Student: The target is a DUF2218 domain-containing protein from Pseudomonas daroniae. Its site is a mostly helical surface rich in lysine, arginine and histidine.

Target sequence: MTRLHGTVATTSASLYMTKLCKHFRHKITVEFDAREARAEFPYGLCLMYADEQALSFECQAQDDEAVAKMRAVVDDHLVRFASKEALQIDWRAGPQENA

Starting minibinder, 94 residues: MSKEKKAAKKILKKVLKELLKGNISALEAFDISLEAYEELSEAELLALIEEVEKAGNEELREILKEAYEEAKENGESPSDAVNDFFMYVEALSQ

Modelled complex:
């Protein structure tokens, strides 16, 4: 099981998360509210969290290739929905290390 | 200003026609629309909804109307609504 953690600073986190979820729910199972989301990709799971300062992602899949595919989809769609902001998700291997 | 808005409306209509013909993807339509104009009035968006209705495409009309209503609820621009419309169409075209 491979895990990847993403974070992006924005005051519009819930708006963008909701748009992502409304898009993905046509293709996959998605459950969401204003602050949390769960998207079940065929090759993995993406959890999303929105607060007043940031949008966060927890992605997990069977291998690095599947996680990379999920990351690429999330990156591409967020950039398009948030076209007025120059958002870039900061992705890190997860779960978070205790360094 | 009215010339620029008239040109932007023509570009969006052409993009919609090419999308309906299957000549471009929804993401290509998004990219073209984003480059073509940065500002769209509410009246222009409502006219586009009417144009899609006249073309007889109920699915695209409903998606565009929902994107319009979403933008209004969230204080977003009509251009944001058009961008979101193409993103939602992409989800259905695959």
């Amino acid at each position: 099981m491979t895990r990847l953690h993403g974070t992006v600073a924005t005051t519009s986190a819930s708006l963008y998360m909701t748009k992502l979820c409304k898009h993905f729910r046509h293709k996959i199972t998605v459950e969401f509210d204003a602050r949390e989301a769960r998207a079940e990709f065929p090759y993995g799971l993406c959890l999303m969290y929105a607060d007043e300062q940031a949008l966060s992602f927890e992605c997990q899949a069977q291998d690095d290739e599947a996680v990379a595919k999920m990351r690429a989809v999330v990156d591409d769609h967020l950039v398009r929905f948030a076209s007025k902001e120059a958002l870039q998700i900061d992705w890190r291997a997860g779960p978070q290390e205790n360094a | 200003m009215s010339k620029e808005k008239k040109a932007a409306k023509k570009i969006l209509k052409k993009v919609l026609k090419e999308l309906l013909k299957g000549n471009i993807s929804a993401l290509e339509a998004f990219d073209i629309s984003l480059e073509a104009y940065e500002e769209l009035s509410e009246a222009e968006l409502l006219a586009l909804i009417e144009e899609v209705e006249k073309a007889g495409n109920e699915e695209l009309r409903e998606i565009l109307k929902e994107a319009y209503e979403e933008a209004k609820e969230n204080g977003e621009s009509p251009s944001d609504a058009v961008n979101d419309f193409f993103m939602y169409v992409e989800a259905l075209s695959q």

Tutor: Every structure we discuss, and every rise or fall in binding, is a computational estimate rather than a measurement.

Student: Does the binder bind better with L27Y and E70L?

Tutor: Yes, it is predicted to, and this becomes the parent sequence. In binder helix 2, Y27 keeps leucine's contact with target R80 and adds a hydrogen bond to target D76. In helix 4, L70 trades a salt bridge with target K22 for packing against L15, T18, K19 and K22. Lysine's long hydrocarbon stem may suit leucine, but neither change can be credited alone.

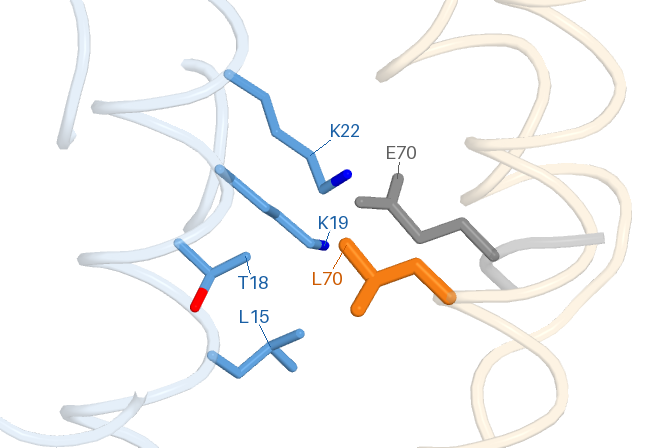
E70L, with the old side chain gray, the new one orange, and target L15, T18, K19 and K22 blue. Each close-up shows one of several predicted models, with close polar atoms joined by dashes; the text follows the consensus of the predictions, so the two can differ.

Student: Assume F30W is introduced. Is binding predicted to drop?

Tutor: No, it's predicted to rise, so W30 stays. Phenylalanine in helix 2 rests against target R80, while the larger tryptophan only grazes R80 and S83. These contacts don't explain the gain.

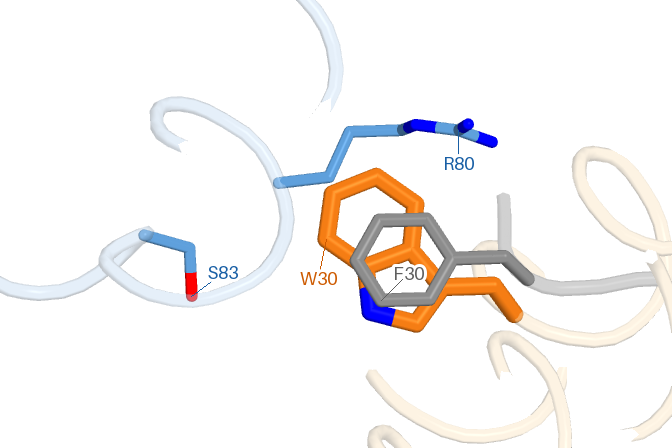
F30W beside target R80 and S83.

Student: What is the net effect of R61L?

Tutor: A large predicted loss, so the parent sequence stands. R61 in helix 4 has no lasting target contact, and the variant cannot be placed reliably, leaving the cause unclear.

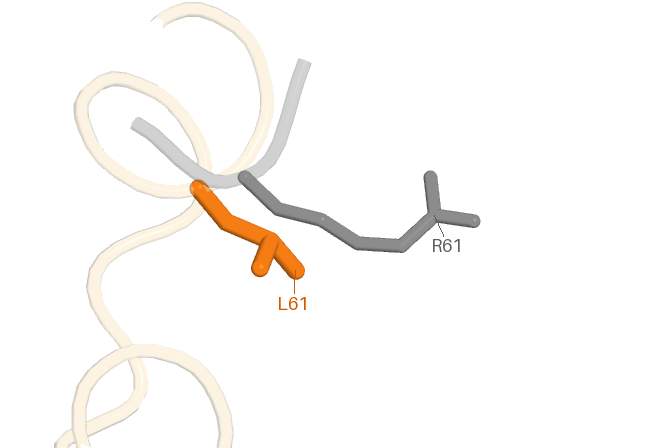
R61L, with no target residue close enough to draw.

Student: How would binding shift with E66D and E76V?

Tutor: It is expected to weaken sharply, and neither is kept. E66 in helix 4 forms salt bridges with target K22 and R25. E76, in a loop, pairs with target K19 and touches L15. The variant's position is uncertain, but shortening one acid and removing the other could disrupt those pairings.

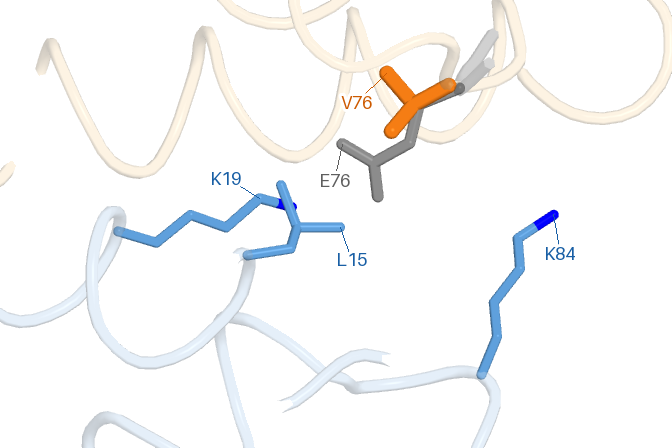
E76V near target L15, K19 and K84.

Student: Evaluate D84G: better binder, worse, or equivalent?

Tutor: Much worse in the prediction, so D84 stays. From helix 5, it forms a salt bridge with target K19 and lies against F81. No dependable arrangement emerges with glycine, which lacks a side chain and may also loosen the helix.

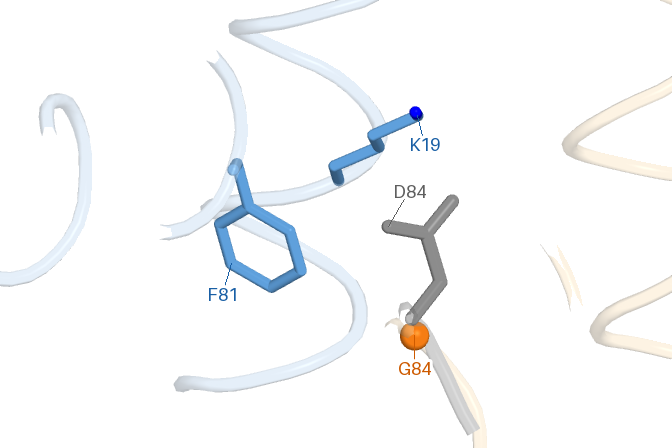
D84G overlaid on the parent's pose, with target K19 and F81.

Student: Does it bind better with Y27L, L70E and E90Y?

Tutor: No, predicted binding is far worse, and none is kept. Two changes restore starting residues where Y27 meets target R80 and L70 meets the patch around target K19. The third removes a helix 5 acid now paired with target R80. Without a reliable complex, their effects are hard to separate.

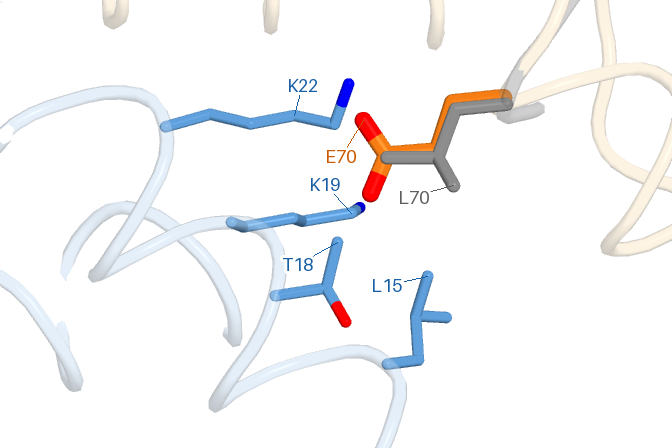
L70E overlaid on the parent's pose, with target L15, T18, K19 and K22.

Student: Assume Y27L and L70E come with D80E instead. Is binding predicted to drop?

Tutor: Yes, it's predicted to drop steeply, so the parent sequence holds. L27 only brushes target R80, and E70 exchanges broad packing for a salt bridge with target K22. In helix 5, E80 touches target K84 without aspartate's salt bridge. New links from binder D31 and N83 to target R80 apparently don't compensate.

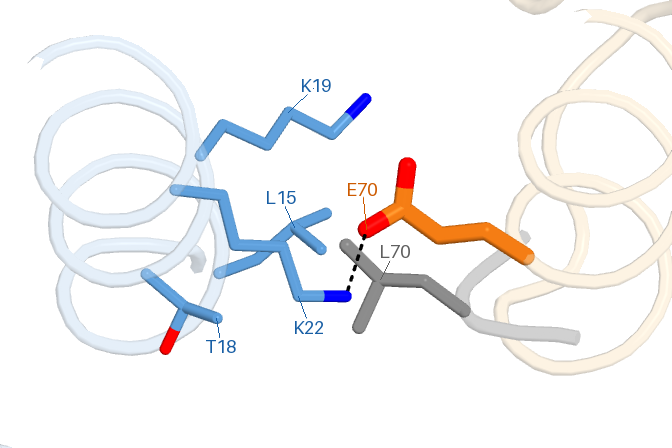
L70E among target L15, T18, K19 and K22.

Student: What is the net effect of Y37R?

Tutor: A predicted gain, which carries forward. Neither side chain at this helix 2 position steadily touches the target. Elsewhere, binder N83 gains a hydrogen bond to the backbone of target R80, and L70 loses contact with target T18, so the benefit may be indirect.

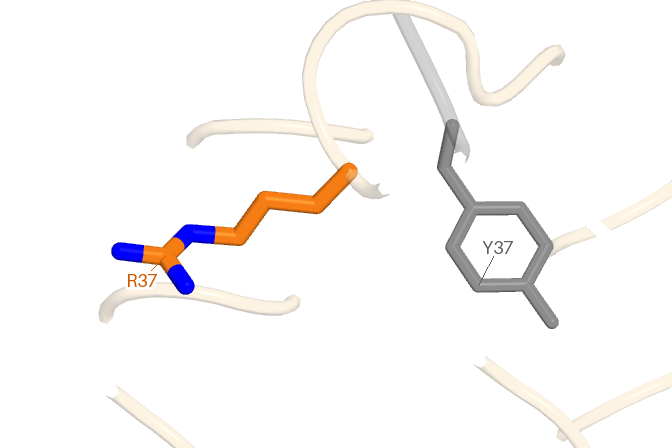
Y37R, with no target residue near enough to show.

Student: How would binding shift with D31E?

Tutor: It is expected to strengthen, and E31 joins the parent sequence. This lengthens an acid in helix 2, but neither version holds a target contact here, so the gain is unexplained.

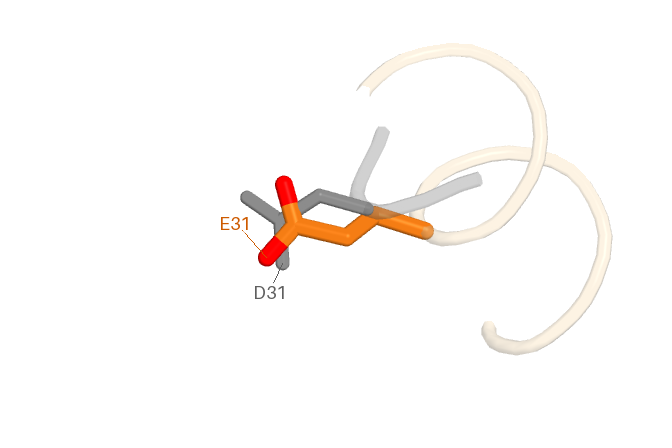
D31E, with no target residue within drawing range.

Student: Is the E90S variant better, worse, or equivalent?

Tutor: Far worse by prediction, so E90 remains. Short, neutral serine cannot reproduce glutamate's salt bridge with target R80. That is a plausible cause, though the variant has no trustworthy placement.

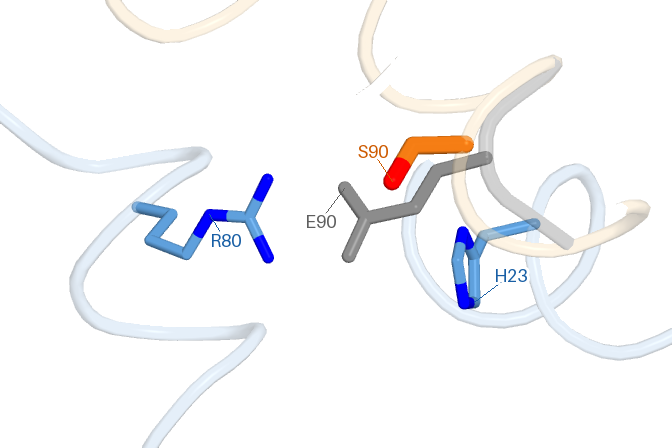
E90S overlaid on the parent's pose, with target H23 and R80.

Student: Does it bind better with L34K, E39F and R61L?

Tutor: Yes, predicted binding improves, and all three are kept. In helix 2, L34 skims target S83, whereas K34 makes no steady contact. Positions 39, also in helix 2, and 61 make none before or after. R61L alone fared badly, so its effect seems to depend on the surrounding sequence, in a way the contacts don't reveal.

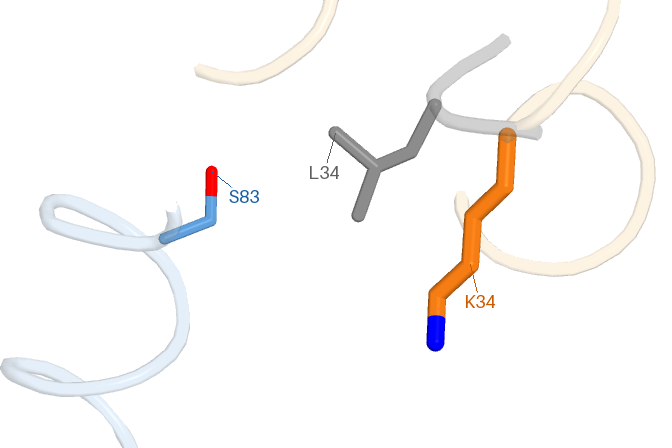
L34K near target S83.

Student: Suppose E66K, M87R and E90R are introduced. Is binding predicted to drop?

Tutor: Yes, a large drop is predicted, and all are discarded. M87 in helix 5 nestles against target H77, R80 and F81, with a backbone hydrogen bond to H23. E66 and E90 pair with basic target residues. The variant's position is unresolved, but three new positive side chains probably repel this surface.

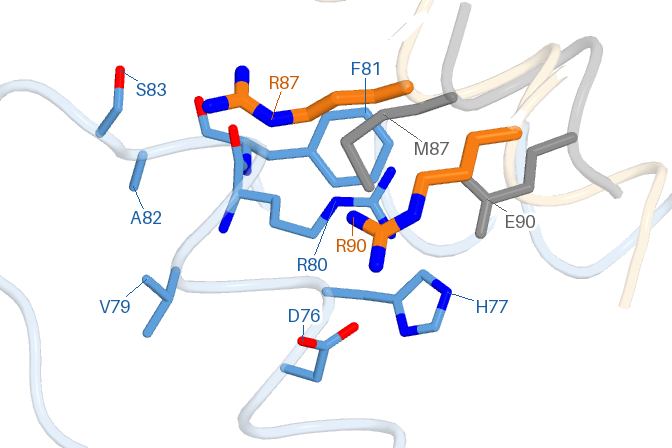
M87R and E90R overlaid on the parent's pose, with target residues including H77, R80 and F81.

Student: What is the net effect of D84N, A91L and L92V?

Tutor: A large computed loss, so helix 5 stays as it is. N84 hydrogen-bonds to target K19 but loses the salt bridge and the F81 contact. L91 still meets target H23 and K27, but touches F24 instead of H26, while V92 retains contact with target H26. Lost charge or altered packing could be responsible.

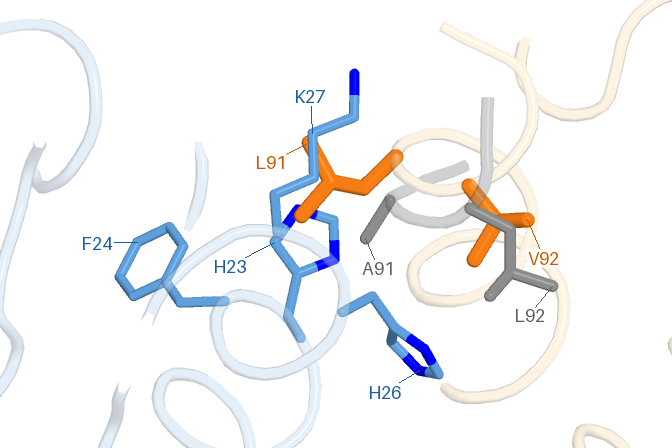
A91L and L92V beside target H23, F24, H26 and K27.

Student: How would binding shift with E76Q and L92Q?

Tutor: It is expected to weaken greatly, and neither is adopted. Q76 still touches target L15, but a hydrogen bond replaces the salt bridge to K19. Q92 still meets target H26, though it is more polar. Binder E66 and Y88 also lose packing against target K22 and K19, respectively. Charge at 76 may matter, but it isn't isolated here.

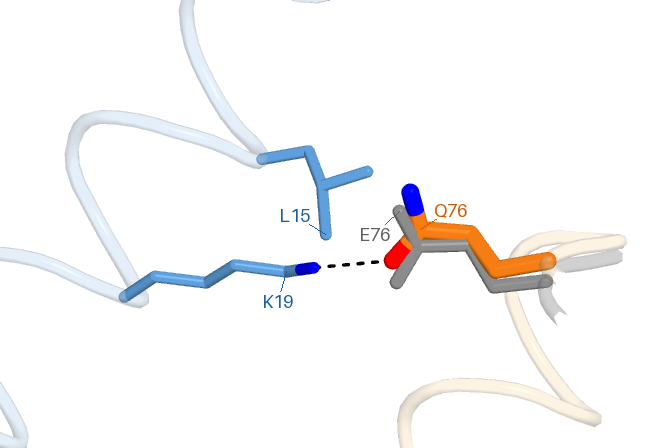
E76Q with target L15 and K19.

Student: Evaluate A91E: better, worse, or equivalent?

Tutor: A much worse predicted binder, so A91 stays. Alanine fits against target H23, H26 and K27. Glutamate adds a hydrogen bond to H23 but loses H26, and binder Y88 loses target K19. Small size seems more useful here than complementary charge.

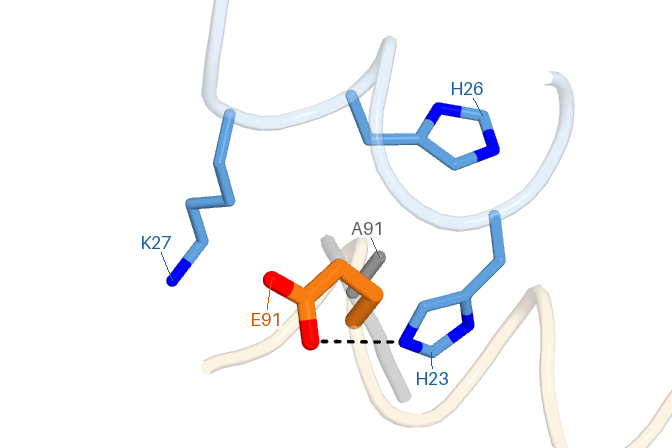
A91E among target H23, H26 and K27.

Student: Does it bind better with Y27L and W30R?

Tutor: No, it's predicted to bind worse, and the parent sequence stands. Both positions still touch target R80. R30 hydrogen-bonds to its backbone but brings like charges together, which may be costly. Binder E90 also switches its salt bridge from target R80 to K27.

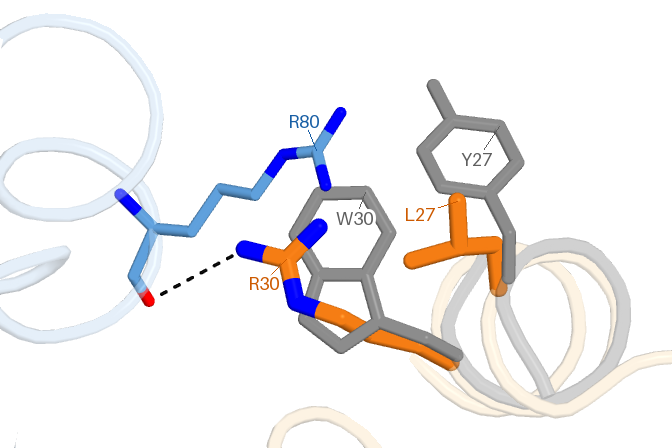
W30R and Y27L around target R80.

Student: Assume E66D and E76K are introduced. Is binding predicted to drop?

Tutor: Yes, it's predicted to fall sharply, so both glutamates remain. No reliable complex emerges. Aspartate may reach target K22 and R25 less easily, and K76 would put positive charge near target K19.

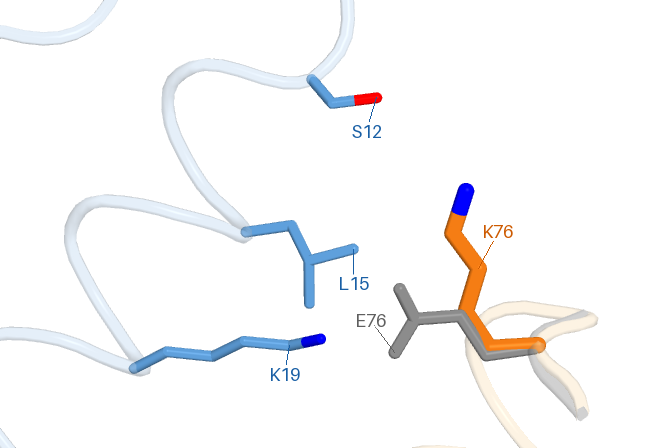
E76K overlaid on the parent's pose, with target S12, L15 and K19.

Student: What is the net effect of L70V, A91E and L92V?

Tutor: A large predicted loss, and none carries forward. The shorter V70 scarcely reaches target L15, K19 and K22, where leucine packs. E91 adds a hydrogen bond to target H23, and both it and V92 keep their neighbors, but binder Y88 loses target K19. A91E is unfavorable alone, so the valines' share is uncertain.

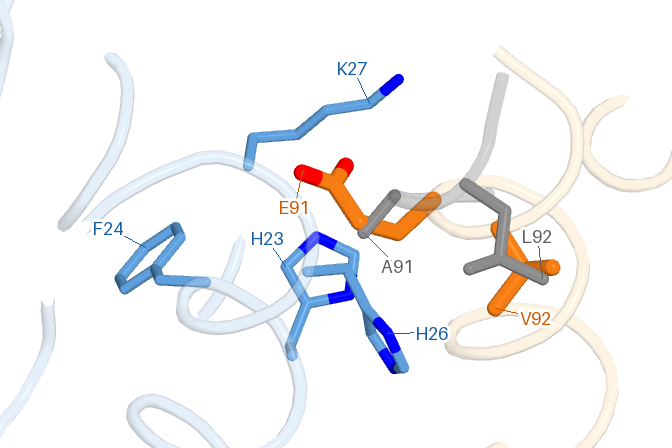
A91E and L92V near target H23, F24, H26 and K27.

Student: Which design is best overall?

Tutor: The one carrying L27Y, F30W, D31E, L34K, Y37R, E39F, R61L and E70L. It is predicted to bind far better than the start, with a confidently modelled interface.

Final sequence: MSKEKKAAKKILKKVLKELLKGNISAYEAWEISKEAREFLSEAELLALIEEVEKAGNEELLEILKEAYELAKENGESPSDAVNDFFMYVEALSQ

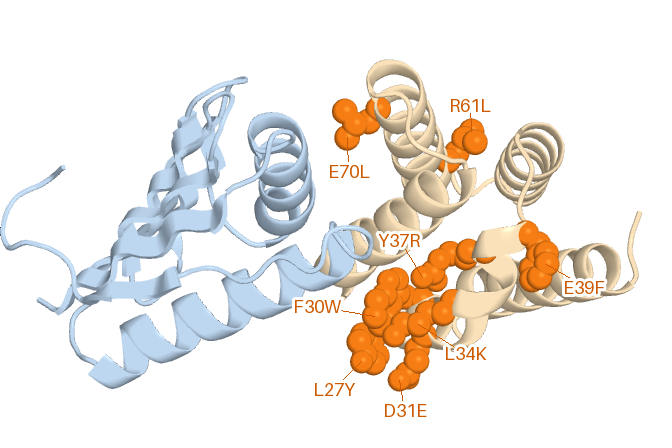
The whole final complex, with the target pale blue, the binder pale orange, and side chains that differ from the start as orange spheres.

Student: What does this target want from a binder?

Tutor: The predictions favor well-placed acids: binder E66 facing target K22 and R25, E76 and D84 facing target K19, D80 facing target K84, and E90 facing target R80. Single changes support D84 and E90 most directly.

They also favor nonpolar packing among those charges: aromatic Y27 and W30 on target R80, L70 across target L15, K19 and K22, M87 and Y88 around target F81, and small A91 with L92 beside target H26.

They argue against neutralizing those acids, adding positive charge directly opposite the basic site, or enlarging position 91. Changes without steady target contacts can matter too, and need judging in the sequence that carries them.